The target is a CoA pyrophosphatase from Gammaproteobacteria, with this sequence: MKRQHIIQSLEPLTGISDWTHNERDDGLTNAAVLIPLVKRNEWHILLTKRTDHLHHHPGQVSFPGGRADAIDVSPLNTALRETTEEIGIDKHLIELVGVIEPYLTVTDFCVVPIVGFVDSNFELKIDEFEVAEVFEVPLSTVLNMAEYKRKEIFWKGKNRLYWELMYNGYQIWGATAAMLYAFAERLTNMKN

The binder is a nanobody, numbered sequentially rather than by an antibody scheme, and it starts as: EVQLVESGGGLVQPGGSLRLSCAASGFVSGIDAMAWYRQAPGKGRELVAGIFDVGSTKYADSVKGRFTISRDNAKNTLYLQMNSLRPEDTAVYYCAARLDDYWAGVHNSHWGQGTLVTVSS

The site on the target combines acidic helix residues (E82, E85, E86), a loop bearing D127, F129 and E130, the basic R50 and R67, and hydrophobic strand residues including F109, W155 and W173. All structures and changes in binding here are computed predictions, unconfirmed by measurement. Each design is built on, and compared with, the best so far, called the current lead.

Problem: Is N108P in CDR3 enhancing, neutral or detrimental for affinity?

Solution: Detrimental, by prediction. The binder's N108 hydrogen-bonds to target R67 and rests against target F109. Proline cannot form that side-chain bond and restricts the backbone, but this design has no reliably modelled complex, so the cause is uncertain.

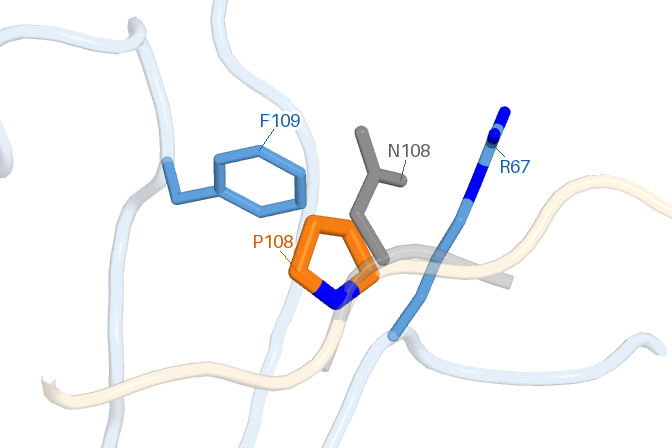
N108P near target R67 and F109, with the old side chain gray, the new one orange and target residues blue. In every panel, a dashed line is a polar contact in that particular model; some don't hold up in repeat predictions, and the text doesn't count them.

Problem: Does N108Y strengthen the binder's hold?

Solution: No, predicted binding gets weaker. Again the binder cannot be placed with confidence. Both replacements may lose a fit between target R67 and F109 that suits a small amide, and N108 stays.

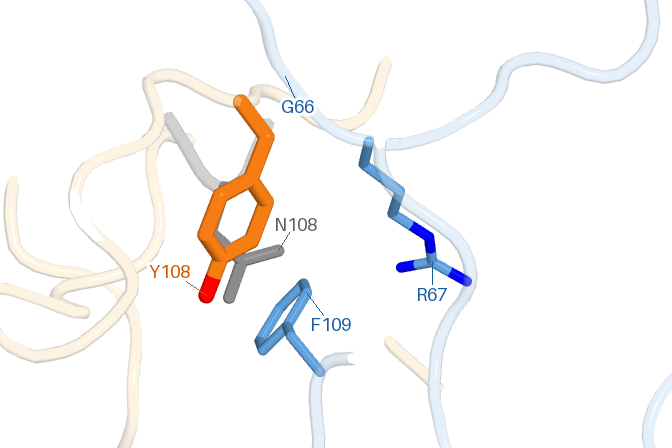
N108Y with target G66, R67 and F109.

Problem: Would S109R in CDR3 outcompete the current lead?

Solution: Yes, it is predicted to. Serine hydrogen-bonds to target E130, whereas arginine lies against E130 and forms salt bridges with target E82, E85 and D127. A long, positive side chain appears well matched to this acidic cluster. S109R is carried forward.

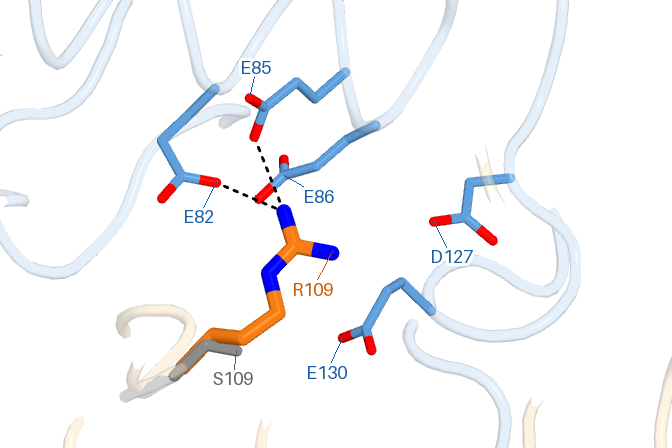
S109R with target E82, E85, E86, D127 and E130.

Problem: In short, what is the expected effect of G50A in CDR2?

Solution: Essentially none is expected. Glycine only grazes target F129. Alanine sits against that ring, and the binder's Y37 gains contact with it while the binder's K58 loses contact. These changes may cancel out, and the current lead keeps G50.

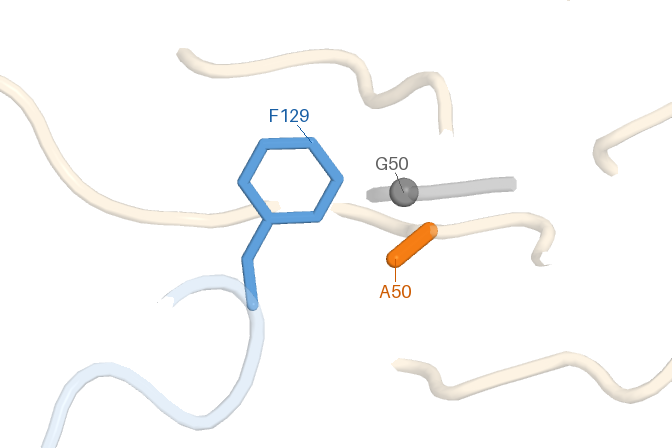
G50A beside target F129.

Problem: True or false: would A104Y in CDR3 cost some binding?

Solution: True, a loss is predicted. Tyrosine keeps alanine's contact with target F109 and adds target T107, while binder D100 gains a hydrogen bond to target H57. These added contacts do not explain the decline. A104 stays.

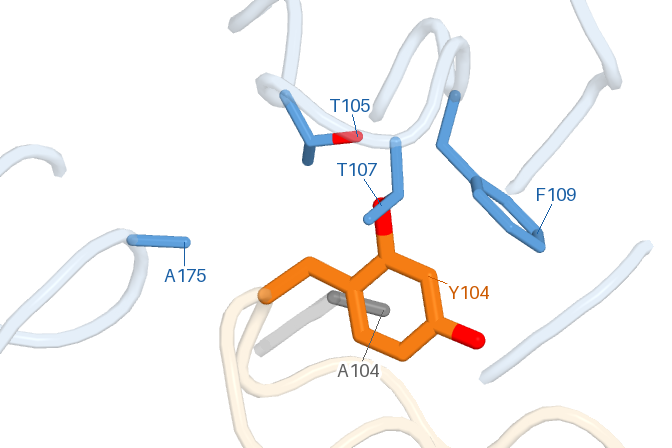
A104Y with target T105, T107, F109 and A175.

Problem: Which tag fits Y102F in CDR3: better, worse or tie?

Solution: A computed tie. Tyrosine lies against target H57 and W173, with its backbone hydrogen-bonded to target Q60. Phenylalanine meets target W155 instead. Binder R98 gains a salt bridge to target E130 as binder D101 loses one to target R50, possibly an even trade. Y102 is kept.

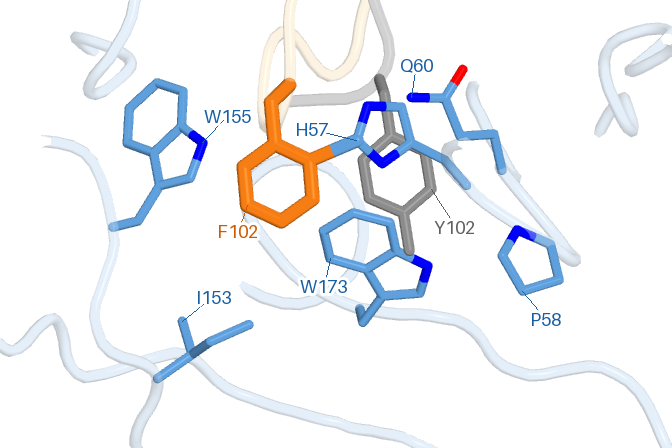
Y102F with target H57, Q60, W155 and W173.

Problem: How would you classify F52Y in CDR2: enhancing, neutral or detrimental?

Solution: Enhancing, as modelled. Phenylalanine touches target H53 and F129. Tyrosine gives up the former contact, stays against F129 and hydrogen-bonds to its backbone, so the hydroxyl probably helps anchor the ring. Binder R98 also gains a salt bridge to target E130. F52Y joins the current lead.

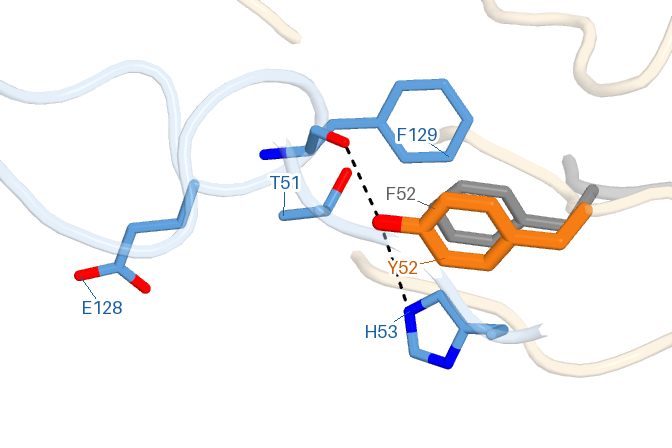
F52Y with target T51, H53, E128 and F129.

Problem: Does D53N in CDR2 tighten the hold on the target?

Solution: Yes, predicted binding strengthens. Aspartate only brushes target L54, and asparagine has no lasting contact, so contacts do not explain the gain. Removing a negative charge may help against a site rich in acidic residues. D53N is carried forward.

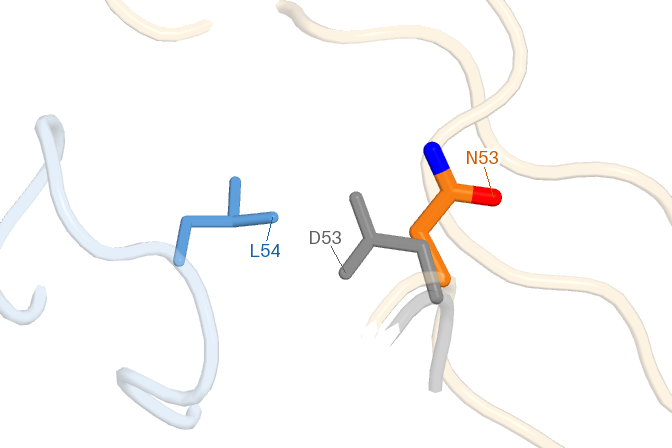
D53N with target L54.

Problem: Would V54Q in CDR2 beat the current lead to the target?

Solution: Plausibly not; they are predicted to be evenly matched. Valine skims target H53 and H55, and glutamine finds no steady partner, suggesting that this position contributes little. V54 remains.

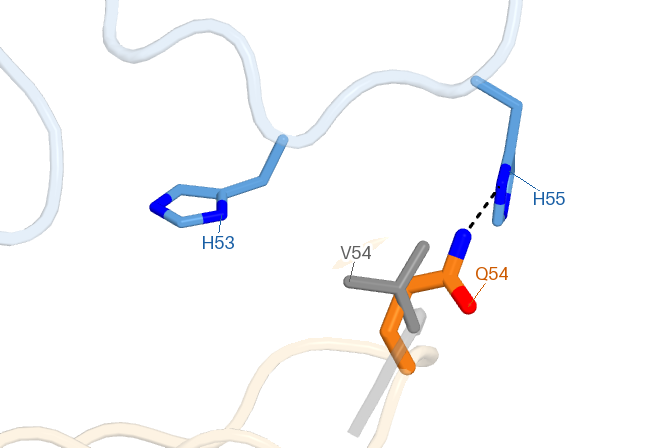
V54Q with target H53 and H55.

Problem: Briefly, what should A33G+H110Q, in CDR1 and CDR3, do to binding?

Solution: The pair is expected to enhance it. Glycine gives up most of alanine's contact with target F129. Glutamine lies against target R67, as histidine does, and adds a hydrogen bond to it. Elsewhere, binder D32 gains a backbone hydrogen bond to target H53, and binder Y52 and R98 gain bonds to target T51, although binder H107 loses one to target E86. Neither swap can be credited alone, and both are carried forward.

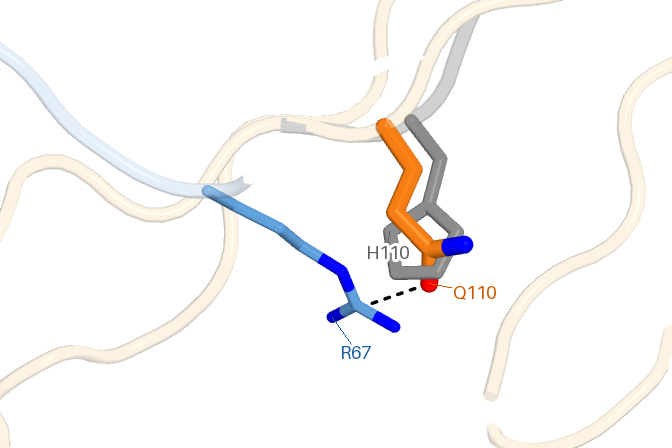
H110Q beside target R67.

Problem: True or false: would R109L in CDR3 give up some binding?

Solution: True, modelled binding drops. Leucine still touches target E130, but it forfeits the salt bridges that arginine now makes with target E82, E85, E86 and D127. Together with the serine comparison, this suggests that charge and reach matter more here than bulk. R109 stays.

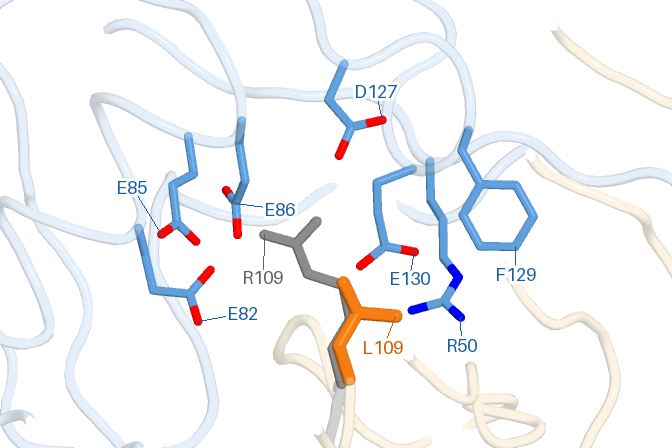
R109L with target E82, E85, E86, D127 and E130.

Problem: Better, worse or tie: how would you tag A104W in CDR3?

Solution: Worse, by prediction. Tryptophan leaves alanine's partner, target F109, for target V106, T107, W155, Y162 and G174. Meanwhile binder D101 loses its salt bridge to target R50, and the binder's own V106 loses touch with target V111. Since tyrosine also fares worse, large rings may disturb how this loop sits. A104 is retained.

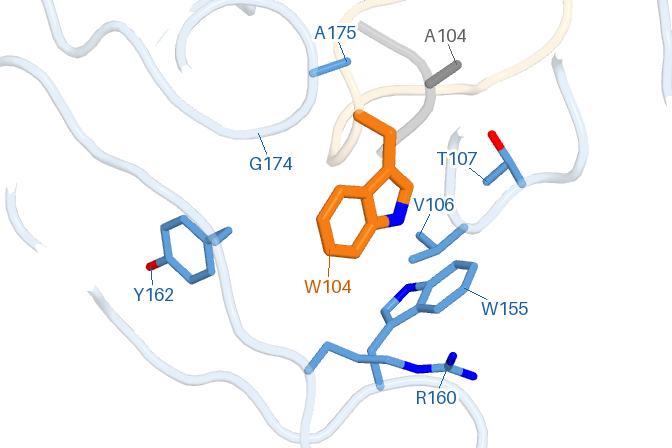
A104W with target V106, T107, W155, Y162 and G174.

Problem: Is the effect of G50S in CDR2 enhancing, neutral or detrimental?

Solution: Strongly detrimental, as computed. Serine presses against target F129, which glycine hardly reaches. Binder D32 loses its backbone hydrogen bond to target H53, and binder E46 its salt bridge to target K125. Alanine is tolerated in an earlier design, so the likelier trouble is a polar hydroxyl buried against a nonpolar ring, rather than size alone. G50 stays.

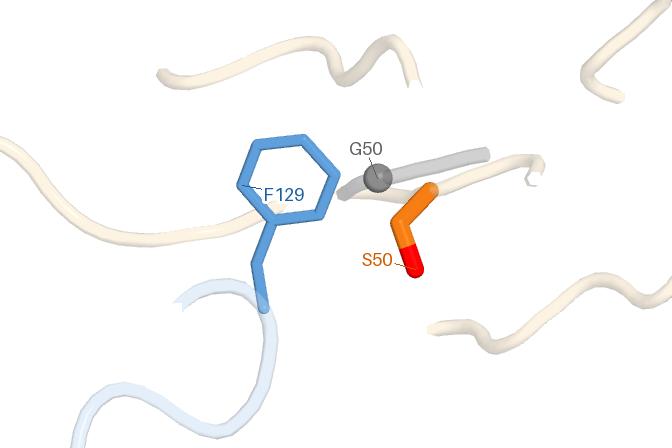
G50S beside target F129.

Problem: Does G33W in CDR1 strengthen the binder's grip?

Solution: No, predicted binding gets far weaker. Where glycine scarcely meets target F129, tryptophan contacts both F129 and E130 and hydrogen-bonds to the latter. However, binder Y52 loses its bond to target T51, binder R98 its bond to the F129 backbone, and binder E46 its salt bridge to target K125. The bulky ring probably displaces its neighbours. G33 is kept.

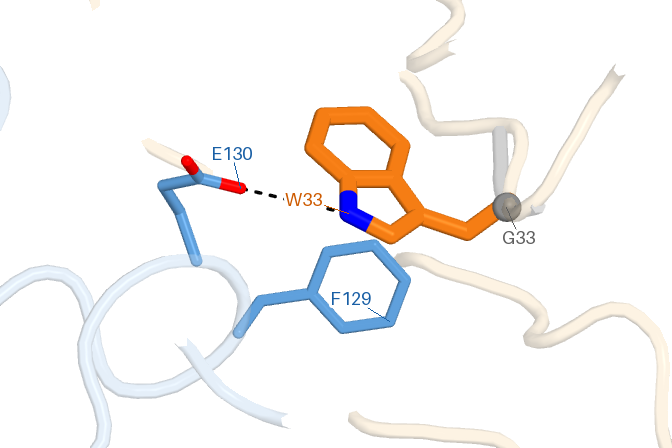
G33W with target F129 and E130.

Problem: Would H107R in CDR3 outcompete the current lead?

Solution: Plausibly not; they look evenly matched in prediction. Both residues hydrogen-bond to target T48 and S62 and pair backbone to backbone with target R67. Arginine adds salt bridges to target E86 and E130, but binder R109 and R98, respectively, lose theirs to those same residues. The new charge seems merely to take over existing partners, and H107 remains.

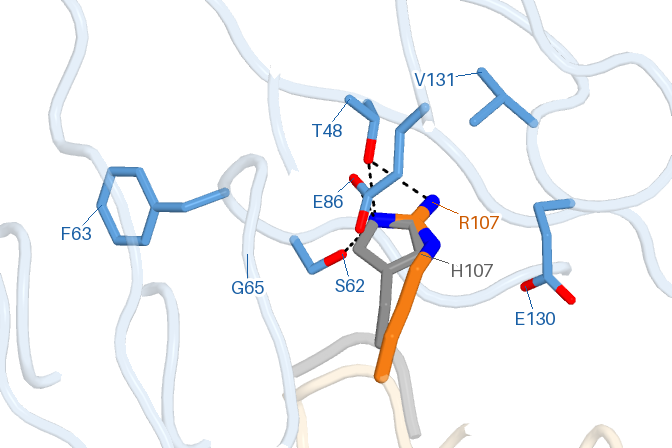
H107R with target T48, S62, E86 and E130.

The best design overall carries A33G+F52Y+D53N+S109R+H110Q. It has a confidently modelled interface and is predicted to bind far better than the start. Its sequence is: EVQLVESGGGLVQPGGSLRLSCAASGFVSGIDGMAWYRQAPGKGRELVAGIYNVGSTKYADSVKGRFTISRDNAKNTLYLQMNSLRPEDTAVYYCAARLDDYWAGVHNRQWGQGTLVTVSS

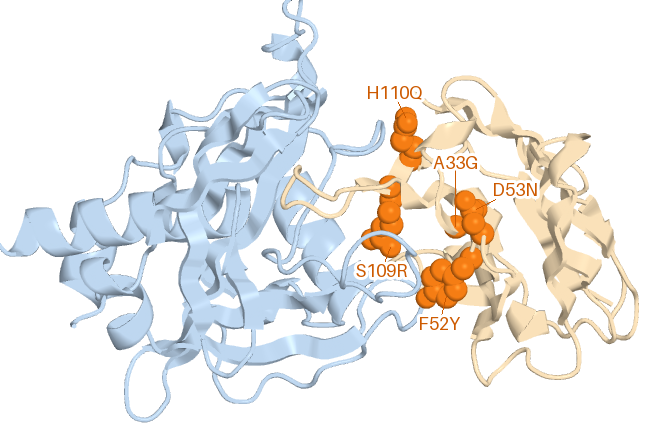
The whole final complex, with the target pale blue, the binder pale orange and side chains that differ from the start as orange spheres.

Against this target, the predictions favor a long, positive side chain at binder position 109, reaching target E82, E85, E86 and D127. Another arginine at binder position 107 brings no clear benefit. Around target F129, they favor a binder tyrosine at 52, which offers both a ring and a hydroxyl, with small residues at 33 and 50. Neutral amides suit binder positions 108 and 110 beside target R67, though Q110 is supported only together with G33. Asparagine is also preferred to aspartate at binder position 53.

The modelled interface further rests on binder R45 pairing with target D69 and E85, binder R98 with target E130, and binder D101 with target R50. The binder's aromatic Y102 and W103 meet target W173, while its nonpolar A104 and V106 cover target F109.

In the binder, the predictions argue against proline or tyrosine at 108, leucine at 109, serine at 50 and large rings at 33 or 104, even where a swap adds contacts of its own.